Biochemist: The target is a bacterial helix-turn-helix protein, or one domain of it: MDKKEKIKQDFGSHLQKLRVSKDLSIRKLASRSNLEYSQVQRIEQGKVNITLSTIHALAEGLEISTAELFTY

The starting antibody Fv is: VH: EVQLVESGGGLVKPGGSLRLSCAASGFTFRLEAMSWVRQTPEKRLEWVATIYAIGFSTYFPDSVQGRFTISRDNAKNSLYLQMNSLRAEDTAVYYCAREIVLGSRFGPDSWGQGTTVTVSS VL: DIVMTQTPLSLSVTPGQPASISCKSSQSLLDDDDENSLNWYLQKPGQSPQLLIYLASNRASGVPDRFSGSGSGTDFTLKISRVEAEDVGVYYCLQSSFRLLTFGGGTKVEIK

Structural biologist: The structures are computer predictions and each outcome is judged from the modelled interface, so nothing here is measured.

Biochemist: Numbering sequentially along each chain, with target residues unprefixed, the first round is L:S97I. This CDR-L3 serine has no steady contact with the target. How does affinity compare with the start?

Structural biologist: Predicted affinity is roughly unchanged. Isoleucine doesn't engage the target either, which probably explains it. The starting design remains the parent, the best so far, on which each substitution is made.

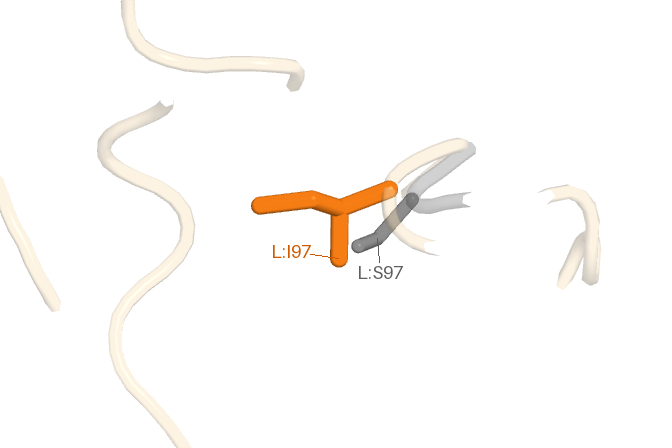
L:S97I has no target residue near enough to draw; close-ups show old side chains gray, new ones orange and target residues blue. Each close-up shows one of several predicted models, with close polar atoms joined by dashes; a bond that most other predictions lack is treated as absent in the text.

Biochemist: In CDR-L1, L:D33 lies against S25 and I26 and hydrogen-bonds to the backbone of I26 and R27. Is L:D33S a downgrade?

Structural biologist: Yes, a predicted downgrade. Serine only grazes those residues and Y37, and the L:D34 salt bridge to R27 goes. I26 and R27 begin a helix, where exposed backbone NH groups likely favor a carboxylate over a short, neutral hydroxyl.

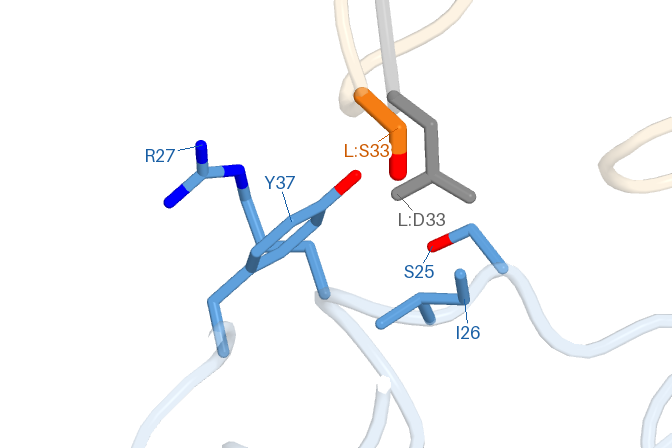
L:D33S is shown with target S25, I26, R27 and Y37.

Biochemist: H:R105, in CDR-H3, just brushes V20 and D23. Does H:R105I reduce affinity?

Structural biologist: Yes, the prediction is lower. Isoleucine keeps only a faint contact with V20. Losing a positive charge near the acidic D23 may be the cost.

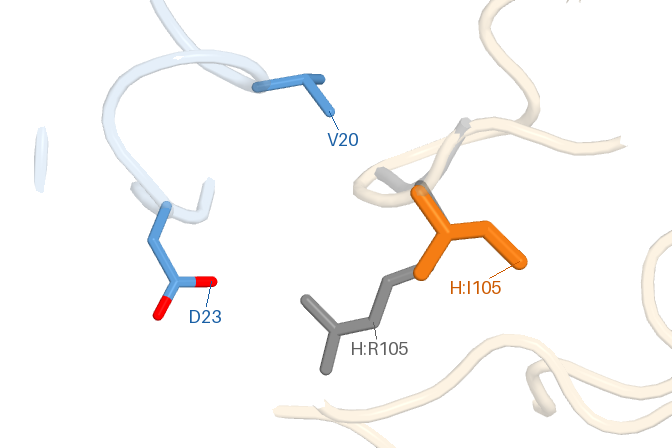
H:R105I is shown with target V20 and D23.

Biochemist: Imagine H:V101F + H:S104W + L:D33W. In CDR-H3, the valine rests on Q16, K17 and V20 and the serine skims R19 and V20, while the light-chain aspartate holds the helix start. How does that compare?

Structural biologist: Predicted affinity is far lower, and the antibody cannot be placed reliably. Three bulky aromatics may crowd the interface, but I can't blame any one.

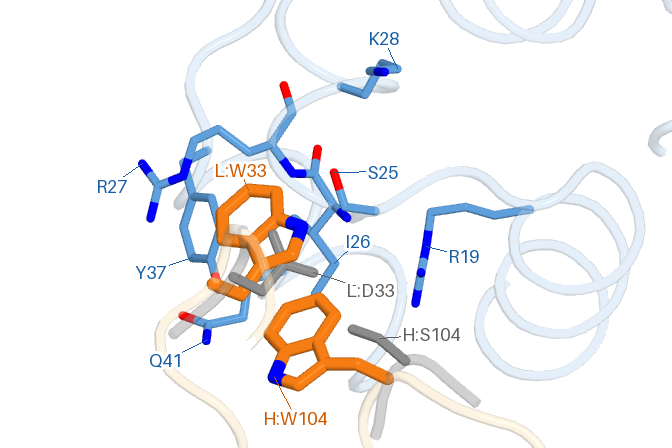
L:D33W and H:S104W are overlaid on the parent's pose, near target R19, S25, I26, R27 and Y37.

Biochemist: L:D32 hydrogen-bonds to S25 and, through its own backbone, to R27. Should L:D32S count as a downgrade?

Structural biologist: Yes, a large one in the prediction. Serine keeps both bonds, but L:D34 loses its bridge to R27. Less negative charge beside R27 and K28 may matter, though the contacts hardly explain so big a drop.

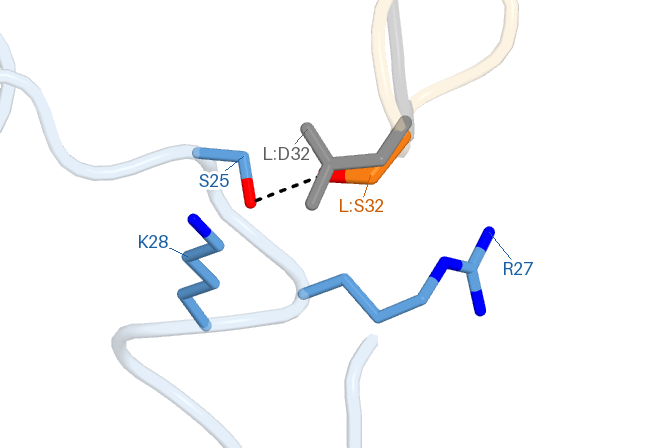
L:D32S is shown with target S25, R27 and K28.

Biochemist: H:E32, in CDR-H1, forms a salt bridge with K17, H:R105 grazes V20 and D23, and L:D32 bonds to S25 and R27. Does H:E32N + H:R105D + L:D32N weaken binding?

Structural biologist: Yes, predicted binding is much weaker, with no trustworthy pose. Removing two acids near basic target residues and adding one near D23 plausibly spoils the charge match, though the effects can't be separated.

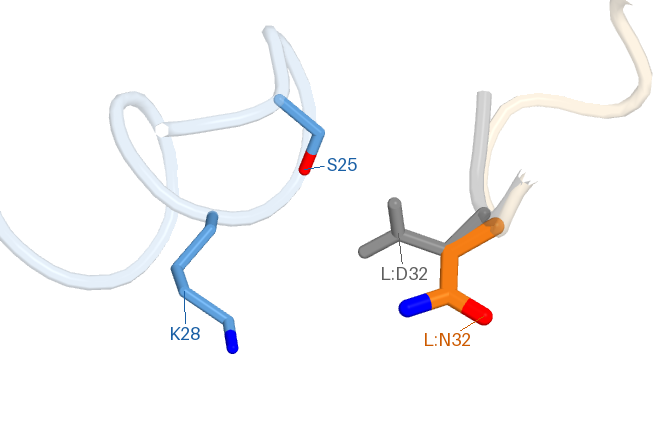
L:D32N is overlaid on the parent's pose, near target S25 and K28.

Biochemist: Suppose only L:D33L differs, replacing the aspartate bonded to the I26 and R27 backbone. What happens to affinity?

Structural biologist: It is predicted to fall steeply. Leucine sits against I26, R27 and Y37, but its side chain cannot hydrogen-bond. The L:D34 bridge goes too, as does the bond from the H:L31 backbone to K17. Hydrophobic contact apparently cannot replace the polar bonds here.

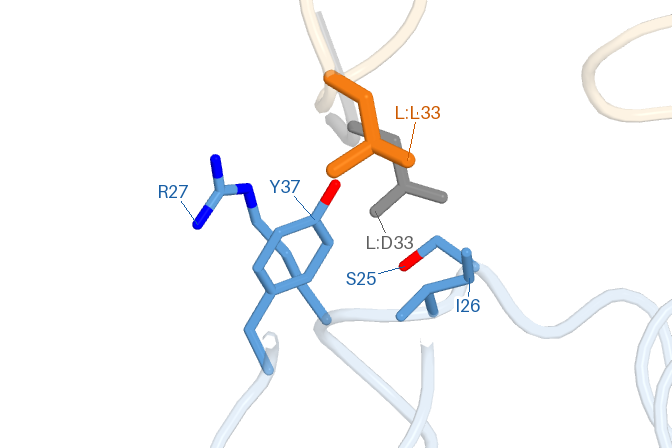
L:D33L is shown with target S25, I26, R27 and Y37.

Biochemist: H:L102, in CDR-H3, makes no lasting target contact. Is H:L102F a step down?

Structural biologist: No, a predicted step up, and it becomes the parent. Phenylalanine makes no lasting contact either, but the H:G103 backbone and H:S104 now hydrogen-bond to R19. The ring may act indirectly, settling the loop into a more suitable shape.

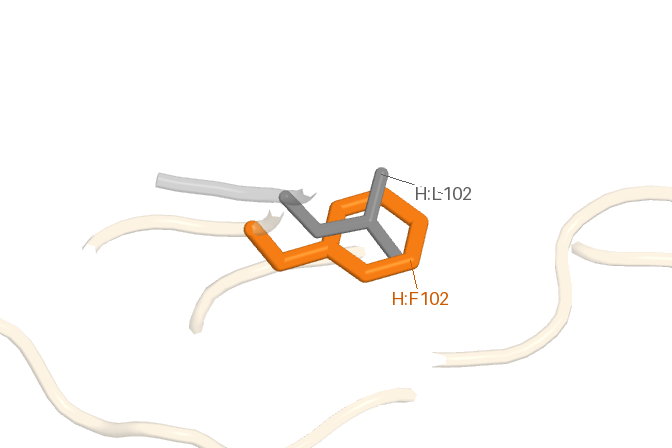
H:L102F is shown with no target residue close enough to draw.

Biochemist: In this parent, L:D33 touches S25, I26 and Y37 and keeps its bonds to the target backbone. Does L:D33S reduce affinity here?

Structural biologist: Yes, computed affinity drops. Serine retains only the Y37 contact. Also lost are the H:S104 bond to R19, L:D32 packing against S25, and the L:D34 bridge, suggesting that the aspartate steadies its surroundings.

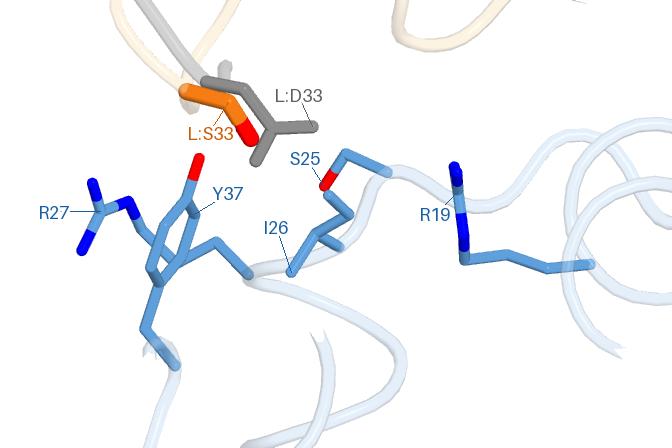
L:D33S is shown with target R19, S25, I26, R27 and Y37.

Biochemist: Picture H:S104N, replacing the serine bonded to R19. How does it compare with the parent?

Structural biologist: Predicted affinity is higher, so it is carried forward. Asparagine keeps the R19 bond and also reaches S25, probably thanks to its longer side chain. L:D33 gains a salt bridge to R27, although L:D32 and L:D33 lose packing against S25, and L:R99 loses a bridge to D23.

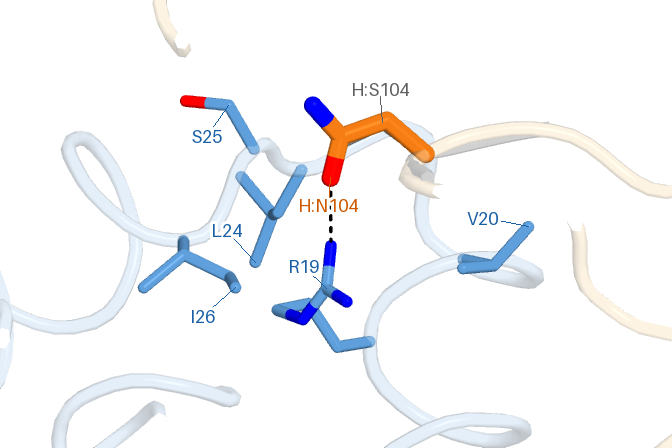
H:S104N is shown with target R19, V20, L24, S25 and I26.

Biochemist: H:G55N + H:F56G + L:E35N changes two CDR-H2 residues and one in CDR-L1, none in steady contact with the target. Is that a downgrade?

Structural biologist: No, a predicted upgrade, and all three join the parent. H:N55 lightly touches S21, the other two still make no steady contact, and L:D33 settles back against S25. These small shifts don't clearly explain the gain, and no single substitution can take credit.

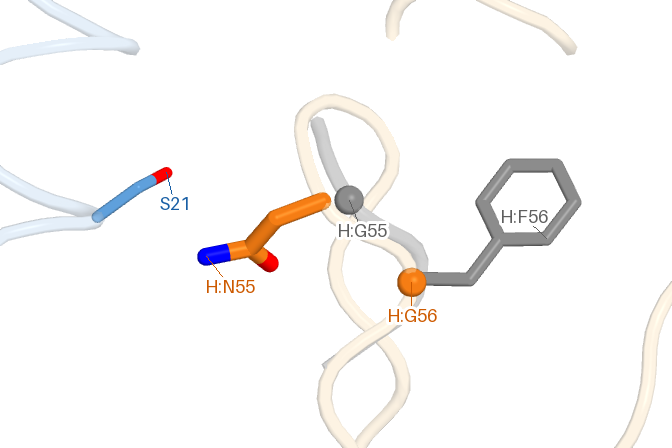
H:G55N and H:F56G are shown with target S21.

Biochemist: H:N104 bonds to R19 and leans on S25. Does H:N104T lower affinity?

Structural biologist: Yes, it lowers the modelled affinity. Threonine keeps the S25 contact but not the R19 bond, perhaps because its hydroxyl falls short. L:D32 gains packing against S25 and R27, and L:D34 a bridge to R27, apparently without compensating.

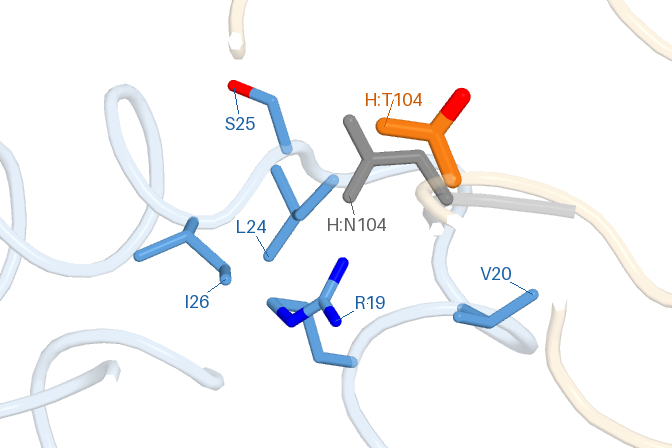
H:N104T is shown with target R19, V20, L24, S25 and I26.

Biochemist: Consider H:I54G + L:D33N + L:R99S. The CDR-H2 isoleucine covers K17 and L18, the aspartate holds the helix start, and the CDR-L3 arginine again bridges to D23 in this parent. Where does affinity land?

Structural biologist: Far below the parent's, by prediction, and the pose is too uncertain to read contacts from. Removing a hydrophobic side chain and two charges together probably loosens several anchors.

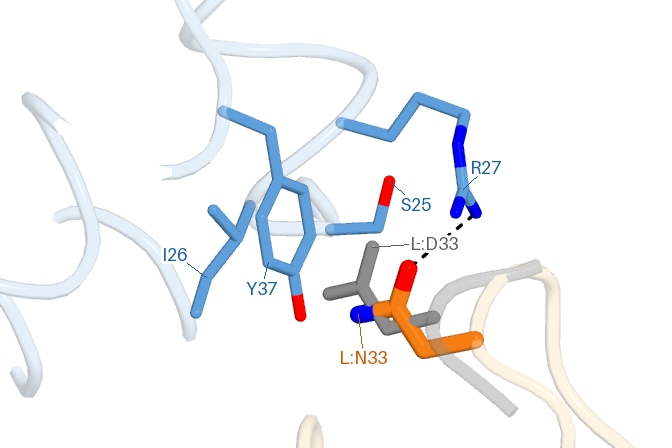
L:D33N is shown with target S25, I26, R27 and Y37.

Biochemist: H:E32 pairs with K17, H:F106 in CDR-H3 lies on K17 and V20, and L:D33 bonds to I26 and R27. Is H:E32G + H:F106W + L:D33Y a step backward?

Structural biologist: Yes, a large predicted one, with no dependable placement on the target. Lost acids and added bulk could both contribute, in unknown shares.

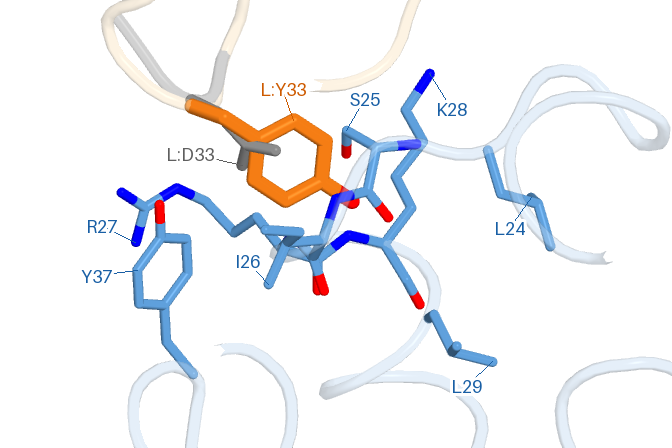
L:D33Y is overlaid on the parent's pose, near target S25, I26, R27, K28 and Y37.

Biochemist: L:D33R reverses the charge of the residue that touches S25, I26 and Y37 and bonds to the helix backbone. Does it reduce affinity?

Structural biologist: Yes, sharply, in the prediction. Arginine touches Y37 but loses the backbone bonds and sits close to R27, where repulsion is likely. A new bond from H:N104 to the I26 backbone doesn't rescue it.

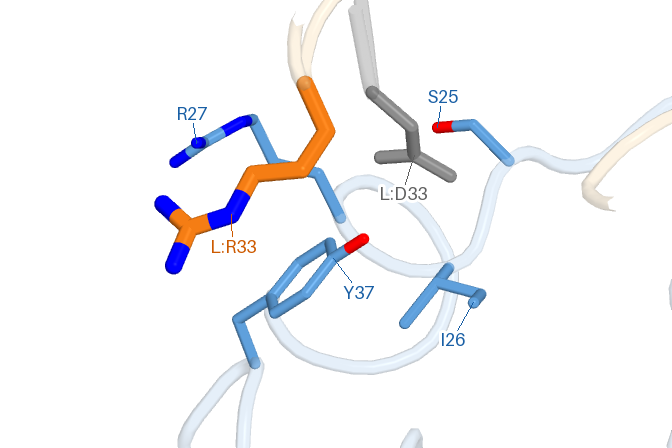
L:D33R is shown with target S25, I26, R27 and Y37.

Biochemist: Imagine H:N104S, restoring serine where asparagine engages R19 and S25. How does that compare?

Structural biologist: Expected affinity is lower. Serine bonds to R19 but misses S25, the converse of threonine. Asparagine seems to be preferred because it does both jobs.

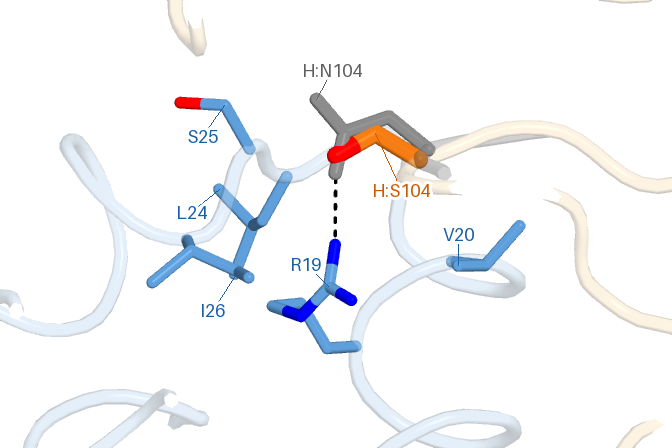
H:N104S is shown with target R19, V20, L24, S25 and I26.

Biochemist: L:R99 lies against D23 and forms a salt bridge with it. Is L:R99K a downgrade?

Structural biologist: No, it is predicted to be a lateral move, and the parent keeps arginine. Lysine only brushes D23, so a nearby positive charge may suffice, or the bridge may contribute little.

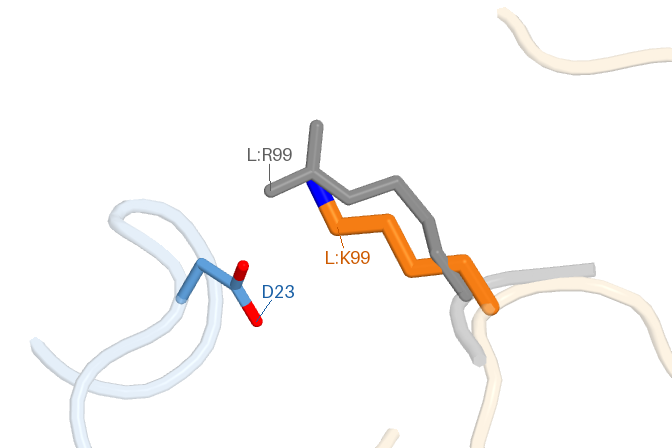
L:R99K is shown with target D23.

Biochemist: L:D33 still contacts S25, I26 and Y37 and bonds to the I26 and R27 backbone. Does L:D33S weaken this parent's binding?

Structural biologist: Yes, predicted binding weakens. Serine keeps only Y37. H:N55 and H:N104 gain bonds to the backbone of S21 and I26 respectively, but these seemingly cannot replace the carboxylate's hold.

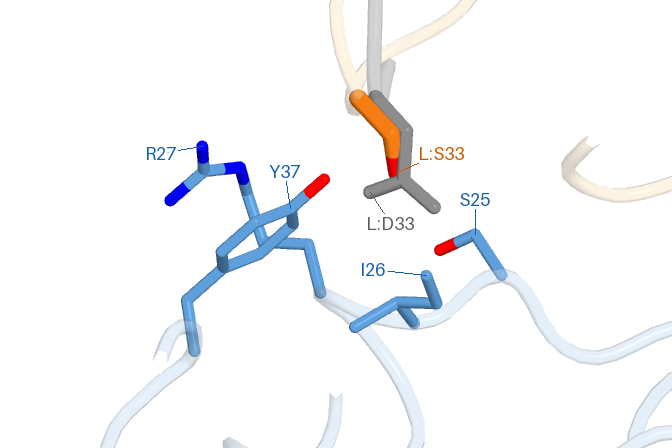
L:D33S is shown with target S25, I26, R27 and Y37.

Biochemist: Which design comes out best overall?

Structural biologist: The one carrying H:G55N + H:F56G + H:L102F + H:S104N + L:E35N. It is predicted to bind far better than the start, with a confidently modelled interface: VH: EVQLVESGGGLVKPGGSLRLSCAASGFTFRLEAMSWVRQTPEKRLEWVATIYAINGSTYFPDSVQGRFTISRDNAKNSLYLQMNSLRAEDTAVYYCAREIVFGNRFGPDSWGQGTTVTVSS VL: DIVMTQTPLSLSVTPGQPASISCKSSQSLLDDDDNNSLNWYLQKPGQSPQLLIYLASNRASGVPDRFSGSGSGTDFTLKISRVEAEDVGVYYCLQSSFRLLTFGGGTKVEIK

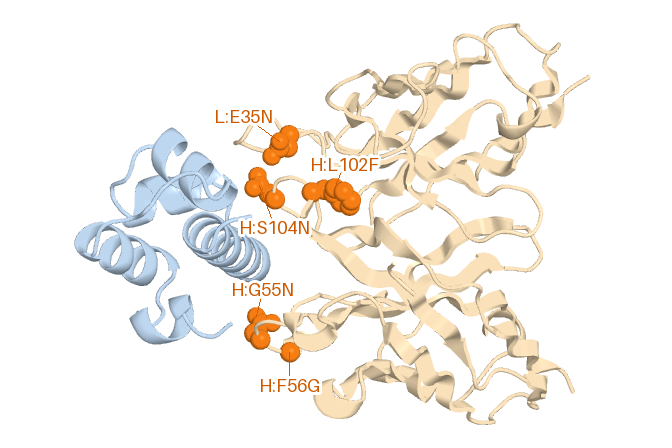
The final complex is shown with the target pale blue, the binder pale orange and side chains that differ from the start as orange spheres.

Biochemist: So what does this target want from a binder?

Structural biologist: The predictions favor aspartates at L:32 and L:33, facing S25 and the helix beginning at I26. Serine does worse at either position, and leucine or arginine at L:33 does far worse. In CDR-H3 they favor asparagine at H:104 to engage both R19 and S25, arginine at H:105, which ends up bridging to D23, and phenylalanine at H:102, which may help the H:G103 backbone meet R19. Near D23, L:99 accepts arginine or lysine.

Along the target helix from Q16 to S21, the best model uses hydrophobic and aromatic side chains at H:Y52, H:I54, H:V101 and H:F106. H:E32 pairs with K17, and H:L31 contacts K17 and Y72. None of these is changed alone, so their individual importance is inferred. Likewise, H:G55N + H:F56G + L:E35N is favored only as a set.

The predictions argue against removing the charges at L:32, L:33 and H:105, putting a positive charge beside R27, or adding several large aromatics to the interface at once. They also suggest that loop positions with no direct contact are worth varying.